# Varying a nanobody against a SnoaL-like domain protein

The surface covered by this nanobody, on a SnoaL-like domain protein from Roseobacteraceae, consisted of a helical stretch with exposed methionine and phenylalanine side chains, a neighboring loop carrying arginine and proline, and part of a sheet. All structures and outcomes here were computed, and none was tested at the bench.

Target sequence: MSDAIIQFFAAWGMEDAEARATSIRDSVAPAFHYLDPRTPEPISSFDDLVAYVAMYTQFAPGASAEVRNLSETSGHFRATVAFCMADGQVQMGQYFIECDTDNRPLRLIGFAGLGDPA

Starting nanobody: DVQLVESGGGLVQAGGSLRLSCAASGFTLSVLYMYWGRQAPGKGREWVSGIDGAIDATYYASSVKGRFTISRDNAKNTLYLQMNNLKPEDTALYYCATIAATFGGRLKVYEYWGQGTQVTVSS

Computed backbone of the complex, before any changes:
Amino acid sequence: MSDAIIQFFAAWGMEDAEARATSIRDSVAPAFHYLDPRTPEPISSFDDLVAYVAMYTQFAPGASAEVRNLSETSGHFRATVAFCMADGQVQMGQYFIECDTDNRPLRLIGFAGLGDPA
Amino acid sequence: DVQLVESGGGLVQAGGSLRLSCAASGFTLSVLYMYWGRQAPGKGREWVSGIDGAIDATYYASSVKGRFTISRDNAKNTLYLQMNNLKPEDTALYYCATIAATFGGRLKVYEYWGQGTQVTVSS
């Protein structure tokens, strides 16, 4: 159901730049929009998204991202993602993801942490 | 004109401590990631510790975890590396680096690093 979402985050752990770029391009919708706490404006071109993910691999060599949980409501997903460092440290995030009719991420909005209740 | 200038290196005996500073100036870009790397004689560059500035998350290579602490002072635009319980294998040129980007129009990625500061740990 959400193989493209899993593929997208798996790319964040790919060391080979060409393979990473191909995996990102194959996973997201053509008219995608990506946001997270680091992006003041949406990223909406493949080349920019590829460059953005490459910064993560450069910053955190050997790191990866793993979808730990995925919930769906009518083509909209909450993905709980673990950003795993090579030494075993994990930073959690959550993404709201809207998919297109081909089940490819059309909108990805990331949040830091798990949203602790008050 | 972006500059990163490291300081605080020196000669120290094993078991000792040093605090490195990296003063940053000239930024007109969004700084996304900041990190310390090191290069020992005859070896390639090694990533040591980093900060994700958007979420204040800190990360460490397994070889330094528990001994080194990264921090920053945004008011002074300065990145720090507190190095405790130093070992001879920590001997290296330590450099700080930043990854910055512009988001207006096409995303442009810039990496900056300083010239480094030498840390020598005698046995």

Numbering is sequential along each chain and follows no antibody scheme. Each variant was built on and compared with the best design so far, called the template.

## Y33G/Y59K

Binder Tyr33 in CDR1 hydrogen-bonded to target Arg38 and lay against Met55 and Phe59. Binder Tyr59 in CDR2 covered target Phe59, Met85 and Gln91. With glycine and lysine in their places, what followed was a large impairment of predicted binding.

No reliable pose emerged. Removing aromatic rings from around target Phe59 probably cost hydrophobic packing, though either mutation could have dominated.

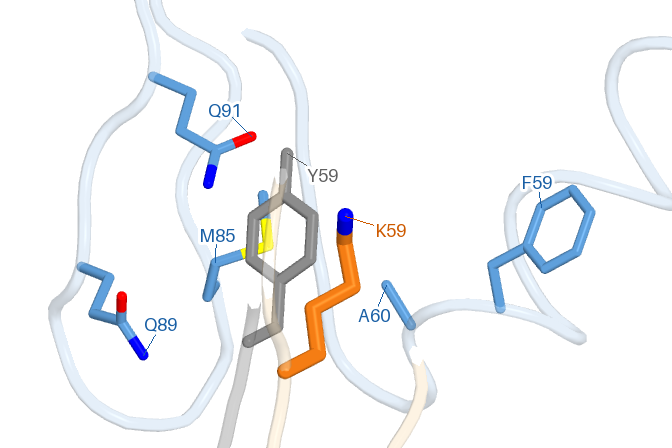
Y59K is shown with the old side chain in gray, the new one in orange, and target residues including Phe59, Met85 and Gln91 in blue. Only one of the repeated predictions is pictured each time, with dashes for its possible hydrogen bonds; the text counts only contacts that most of the models share.

## Y59L/L107H

Binder Tyr59, spanning target Phe59, Met85 and Gln91, became leucine. Binder Leu107 in CDR3, which touched target Ile43, Asp48 and Tyr52 and made a backbone hydrogen bond to Asp48, became histidine. With these mutations, the nanobody was expected to bind worse.

The complex was too uncertain to read contacts from. A smaller side chain at 59 or a more polar one at 107 could have been responsible.

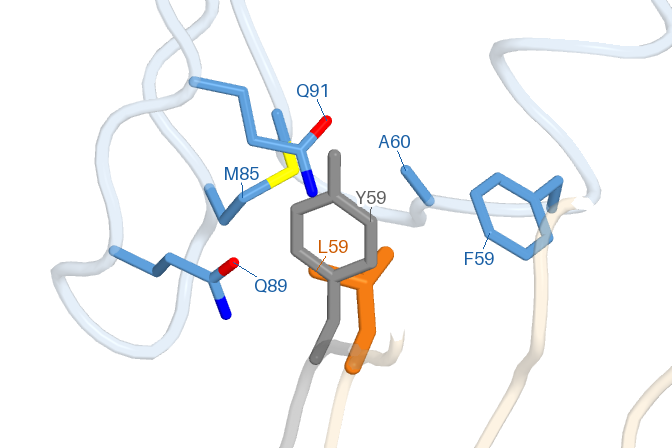
Y59L is shown with target Phe59, Met85 and Gln91.

## L32V/E111Y

Binder Leu32, resting on target Met55, became valine, and binder Glu111, hydrogen-bonded to target Gln58, became tyrosine. The model said the pair strengthened the interface, and this variant became the template.

Val32 touched target Arg38 as well as Met55, while Tyr111 lay against Gln58 without the hydrogen bond. An exposed hydrogen bond competes with water, so ring packing may have been worth more, but neither mutation was tested alone.

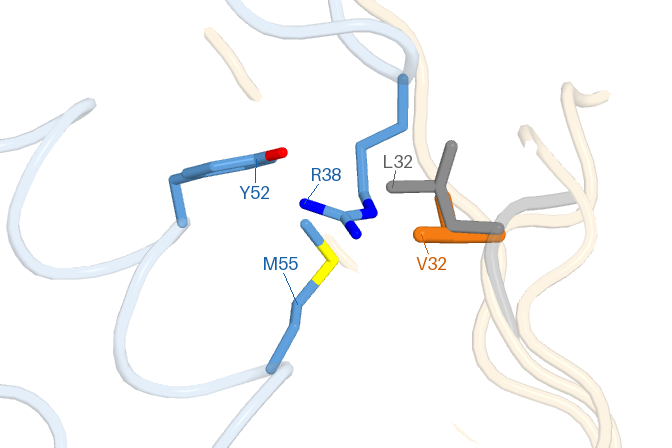
L32V is shown with target Arg38, Tyr52 and Met55.

## A101R

Binder Ala101 in CDR3 only grazed target Met55. Following its replacement by arginine, the nanobody was predicted to bind less tightly.

Arg101 merely brushed target Arg38, Thr39 and Pro40, while binder Phe103 lost its packing on that loop. The long side chain probably disturbed Phe103, and its charge may have been unwelcome near Arg38.

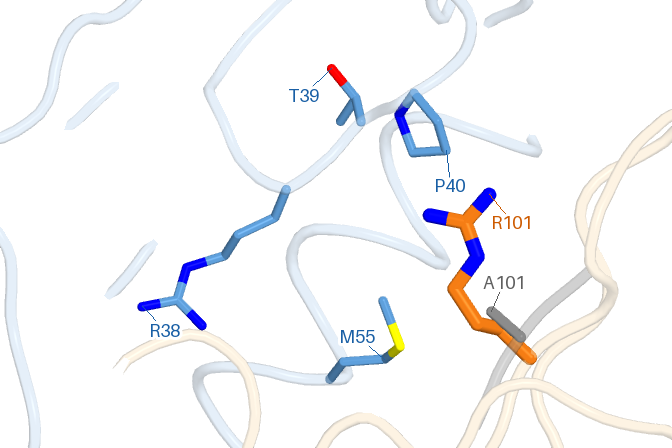
A101R is shown with target Arg38, Thr39, Pro40 and Met55.

## Y59I

Binder Tyr59, now against target Phe59, Met85, Gln89 and Gln91, became isoleucine. My read of the prediction was probably no real difference in affinity, and the template stayed.

Ile59 kept target Phe59 and Met85, added Ala60 and gave up the glutamines. Binder Tyr35 also lost contact with Phe59. Covering the hydrophobic part of this patch seemed to be enough at position 59.

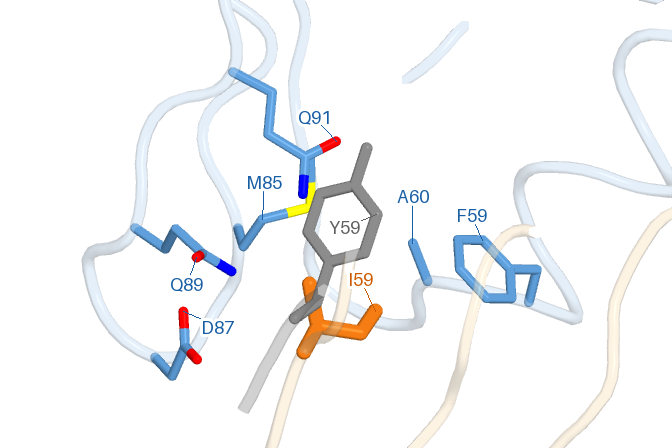
Y59I is shown with target Phe59, Ala60, Met85, Gln89 and Gln91.

## V32I/M34E

Binder Val32, touching target Arg38 and Met55, became isoleucine. Binder Met34, hardly reaching target Phe59, became glutamate. The result was enhanced predicted binding, and both mutations were carried forward.

Ile32 contacted only target Met55, Glu34 remained peripheral, and binder Asp52 gained packing on target Phe59. Isoleucine may have fitted the methionine better, but the contacts did not clearly explain the gain.

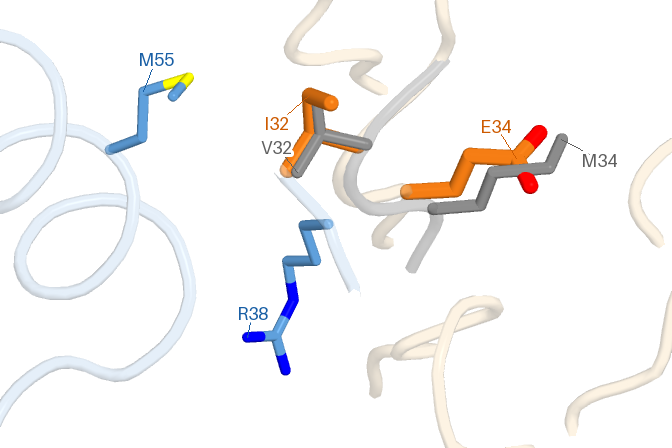
V32I/M34E is shown with target Arg38 and Met55.

## L107K/Y111L

Binder Leu107 sat against target Asp48, Ala51 and Tyr52, and binder Tyr111 against target Gln58. Once they became lysine and leucine, the nanobody was expected to bind far worse.

It could not be placed with confidence. Lysine might seem a match for Asp48, but partly burying a charge beside Ala51 and Tyr52 could have been costly, as could losing the ring at 111.

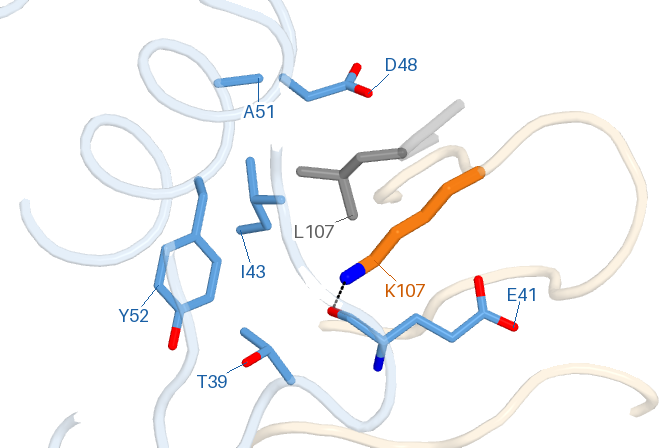
L107K is shown with target Glu41, Ile43, Asp48, Ala51 and Tyr52.

## E34F/I99Y

Binder Glu34, at the fringe of target Phe59, became phenylalanine. Binder Ile99 in CDR3, nestled among target Met55, Gln58 and Phe59, became tyrosine. According to the model, this greatly weakened the interface.

Phe34 still scarcely reached the target. Tyr99 hydrogen-bonded to target Gln58 but lost Phe59, and binder Tyr35 lost its own bond to Gln58. The added rings may have crowded a region that already fitted closely.

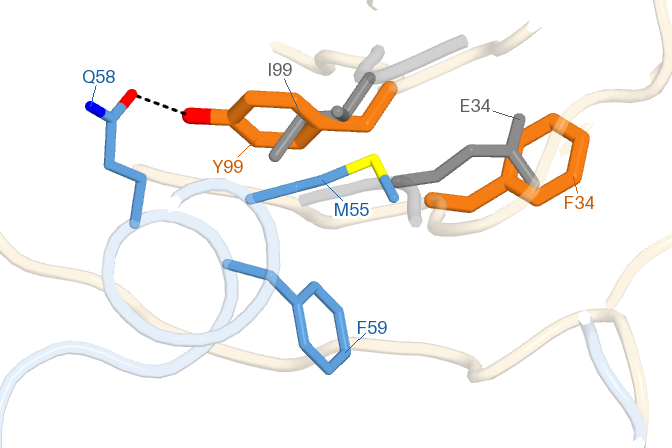
E34F/I99Y is shown with target Met55, Gln58 and Phe59.

## E34M/V109M

Methionine replaced both binder Glu34, which grazed target Phe59, and binder Val109, which covered target Ala51 and Met55. After these mutations, predicted binding was much less tight.

Both methionines kept the old partners, but binder Tyr33 lost target Tyr56, and binder Tyr35 lost its hydrogen bond to target Gln58. Extra length at 109 or the change at 34 may have shifted CDR1 against the helix.

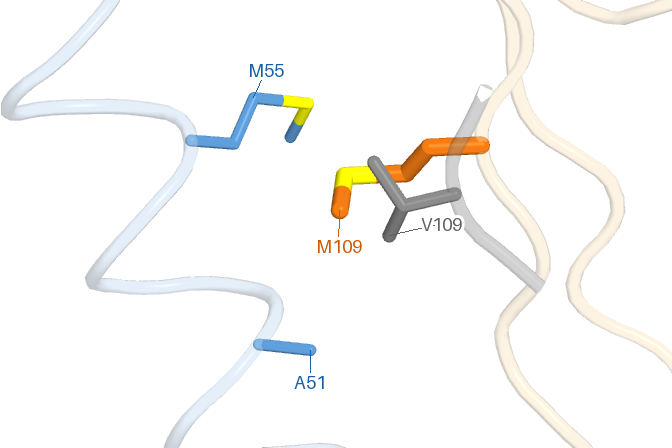
V109M is shown with target Ala51 and Met55.

## L107H

Binder Leu107, against target Asp48, Ala51 and Tyr52, was changed to histidine on its own. I read the prediction as a large loss in affinity.

His107 retained only Asp48, without the backbone hydrogen bond, and neighboring binder Arg106 lost its salt bridge to that aspartate. Leucine's nonpolar packing probably held this part of CDR3 where the polar bonds could form, consistent with both earlier variants that replaced it.

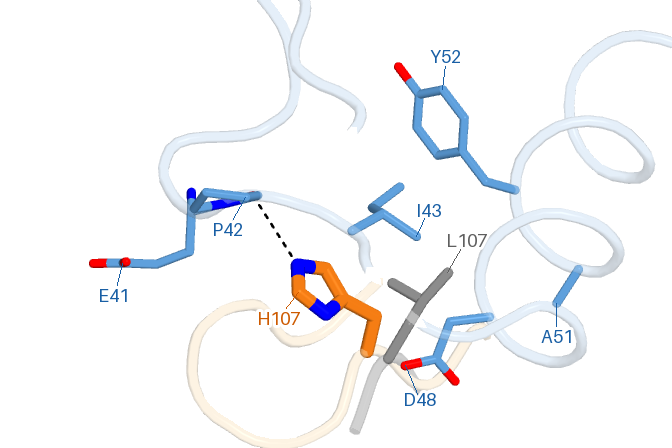
L107H is shown with target Ile43, Asp48, Ala51 and Tyr52.

## I55Q/I99S

Binder Ile55 in CDR2, touching target Gln91, became glutamine. Binder Ile99, on target Met55, Gln58 and Phe59, became serine. A severe impairment of computed binding followed.

Gln55 contacted target Ala112 instead, and Ser99 reached only Met55. A small polar residue at 99 likely left the helix poorly covered, although the glutamine may have contributed.

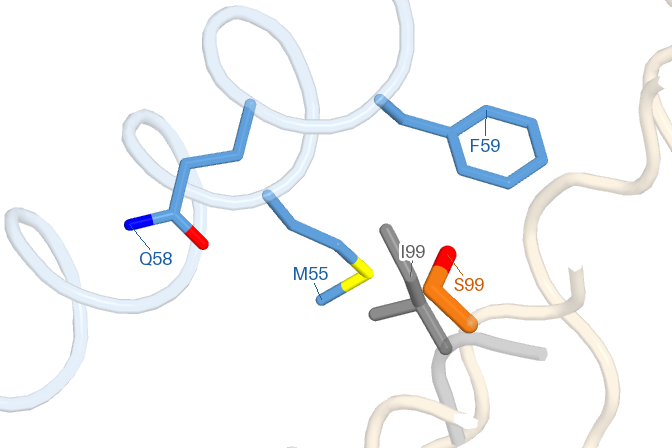
I99S is shown with target Met55, Gln58 and Phe59.

## S30R/E34M

Binder Ser30 had no consistent target contact, and binder Glu34 only skimmed target Phe59. With arginine and methionine substituted, the nanobody was expected to bind about equally well, so the template was kept.

Arg30 reached target Pro40, while binder Asp52 and Arg106 lost packing on target Phe59 and Asp48, respectively. The mutations could each have been neutral, or could have offset one another.

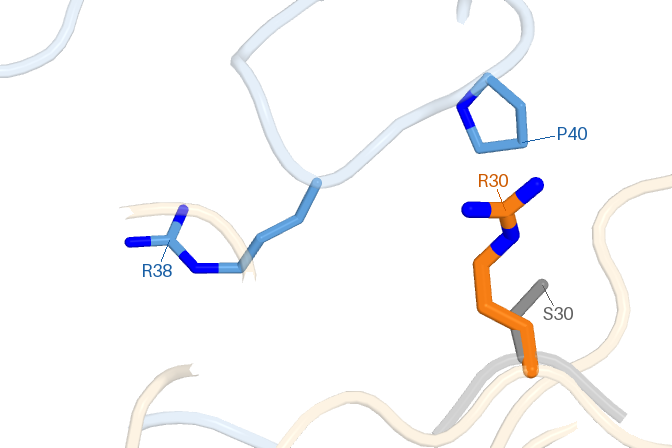
S30R is shown with target Arg38 and Pro40.

## S30R

Binder Ser30, which lacked a steady partner, became arginine, this time with Glu34 retained. The model indicated a stronger interface, and this variant became the template.

Arg30 again lay on target Pro40. Binder Ile55 added target Pro37 and Ala112, and binder Ser62 gained a backbone hydrogen bond to target Asp87. Arginine's reach probably helped by extending the interface along the loop. Comparison with the previous variant also suggested that glutamate suited position 34 better than methionine, for reasons its slight target contact did not reveal.

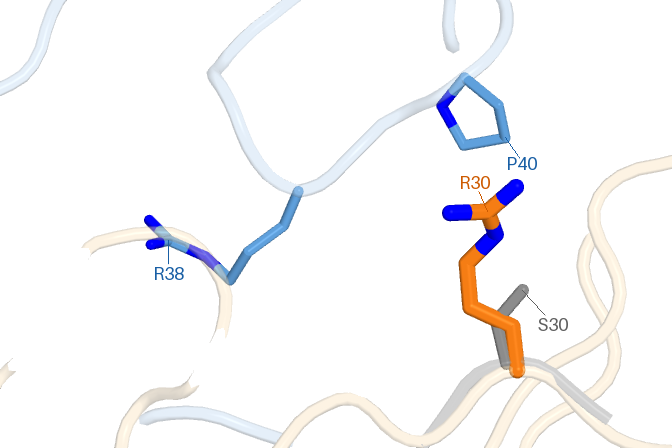
S30R is shown beside target Arg38 and Pro40.

## A101S

In this template, binder Ala101 rested on target Met55. Following mutation to serine, the nanobody was predicted to bind less tightly.

Ser101 still touched Met55, so the contacts offered no explanation. A hydroxyl may have been costly to bury against a nonpolar side chain.

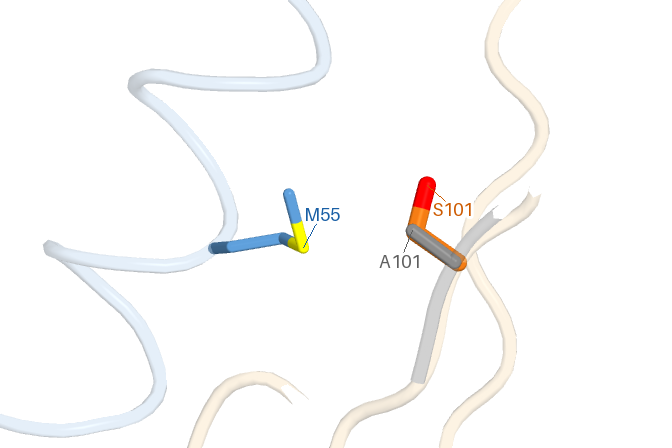
A101S is shown with target Met55.

## I99V

Binder Ile99, bridging target Met55, Gln58 and Phe59, was shortened by one carbon to valine. My read of the computed result was a probable loss in affinity.

Val99 kept only Met55. Valine, serine and tyrosine at this position all missed target Phe59, suggesting that isoleucine's length and shape mattered along with its hydrophobicity.

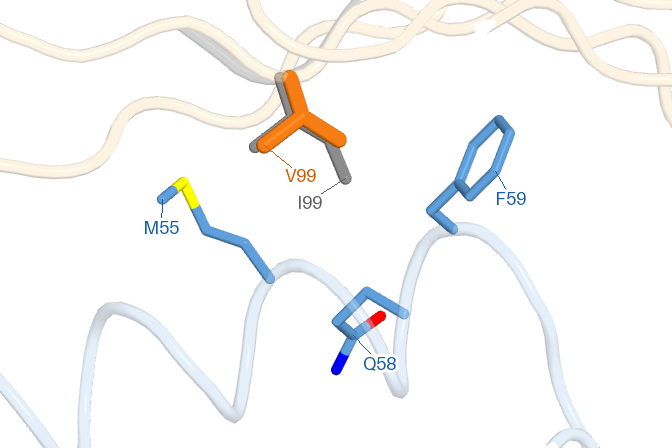
I99V is shown with target Met55, Gln58 and Phe59.

## I32P/E34M

Binder Ile32, on target Met55, became proline, and binder Glu34, just brushing target Phe59, became methionine. The consequence was sharply impaired modelled binding.

Pro32 touched target Arg38 and Met55, but binder Ile55 lost target Pro37 and Ala112, and binder Trp47 lost target Met85. Proline's rigid backbone may have reshaped CDR1, adding to the likely cost of giving up Glu34.

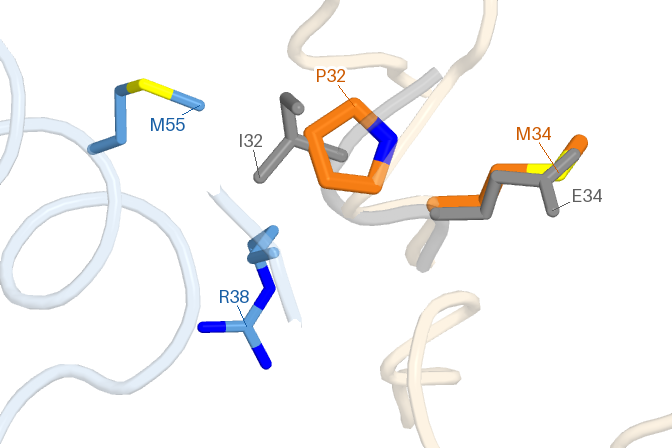
I32P/E34M is shown with target Arg38 and Met55.

## G50Y/F103T

Binder Gly50, in marginal contact with target Phe59, became tyrosine. Binder Phe103, lying on target Thr39, Pro40 and Tyr52, became threonine. With both mutations made, the nanobody was expected to bind far worse.

Tyr50 met target Phe59 and hydrogen-bonded to Gln91, but binder Trp47 lost its bond to the Phe59 backbone, and Thr103 made no lasting contact. Added bulk at one site and a missing ring at the other may both have unsettled the fit.

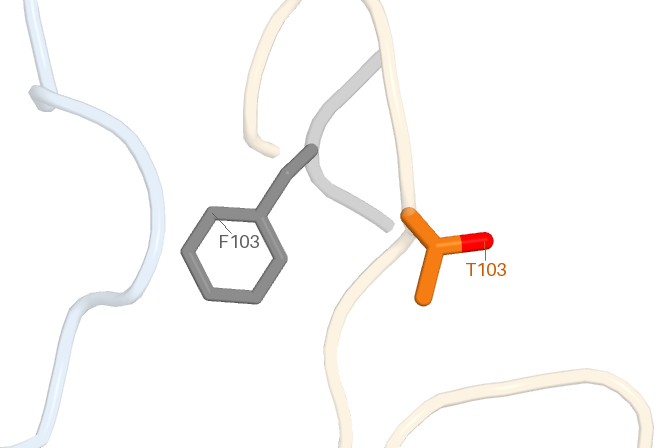
F103T is shown with the old binder laid onto the new pose and no target residue close enough to draw.

## What the predictions favored

The best design came from the S30R variant. It carried S30R/L32I/M34E/E111Y relative to the start and was predicted to bind far better.

Final nanobody: DVQLVESGGGLVQAGGSLRLSCAASGFTLRVIYEYWGRQAPGKGREWVSGIDGAIDATYYASSVKGRFTISRDNAKNTLYLQMNNLKPEDTALYYCATIAATFGGRLKVYYYWGQGTQVTVSS

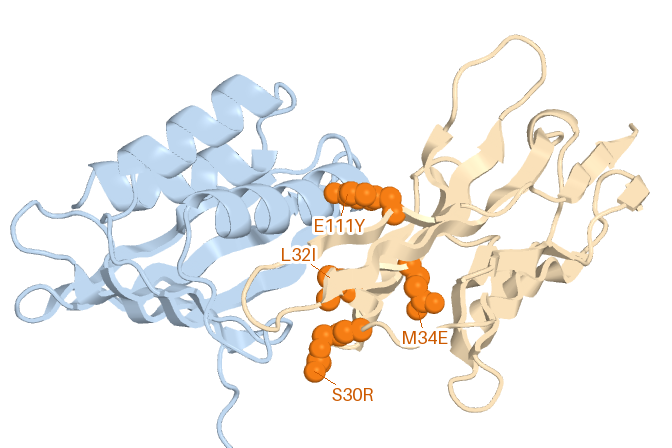
The whole final complex is shown with the target in pale blue, the binder in pale orange and the side chains that differ from the start as orange spheres.

The predictions favored closely fitted nonpolar cover over target Met55 and Phe59. On the binder, that meant isoleucine at 99, alanine at 101, branched aliphatic residues at 32 and 109, and Tyr33, with tyrosine or isoleucine serving at 59. Binder Leu107 against target Ala51 and Tyr52, Phe103 and Arg30 against target Pro40, and Tyr111 against target Gln58 extended that cover.

Polar bonds surrounded it: binder Tyr33 and Asp52 to target Arg38, binder Tyr35 to target Gln58, binder Trp47 to the target Phe59 backbone, and binder Arg106 to target Asp48. Glutamate was preferred at binder position 34 despite hardly meeting the target.

The predictions disfavored polar or charged replacements at binder positions 101 and 107 and a shorter side chain at 99. On the less direct evidence of paired mutations, they also argued against proline at 32, extra bulk at 50, 99 or 109, and removing the rings at 33 and 103.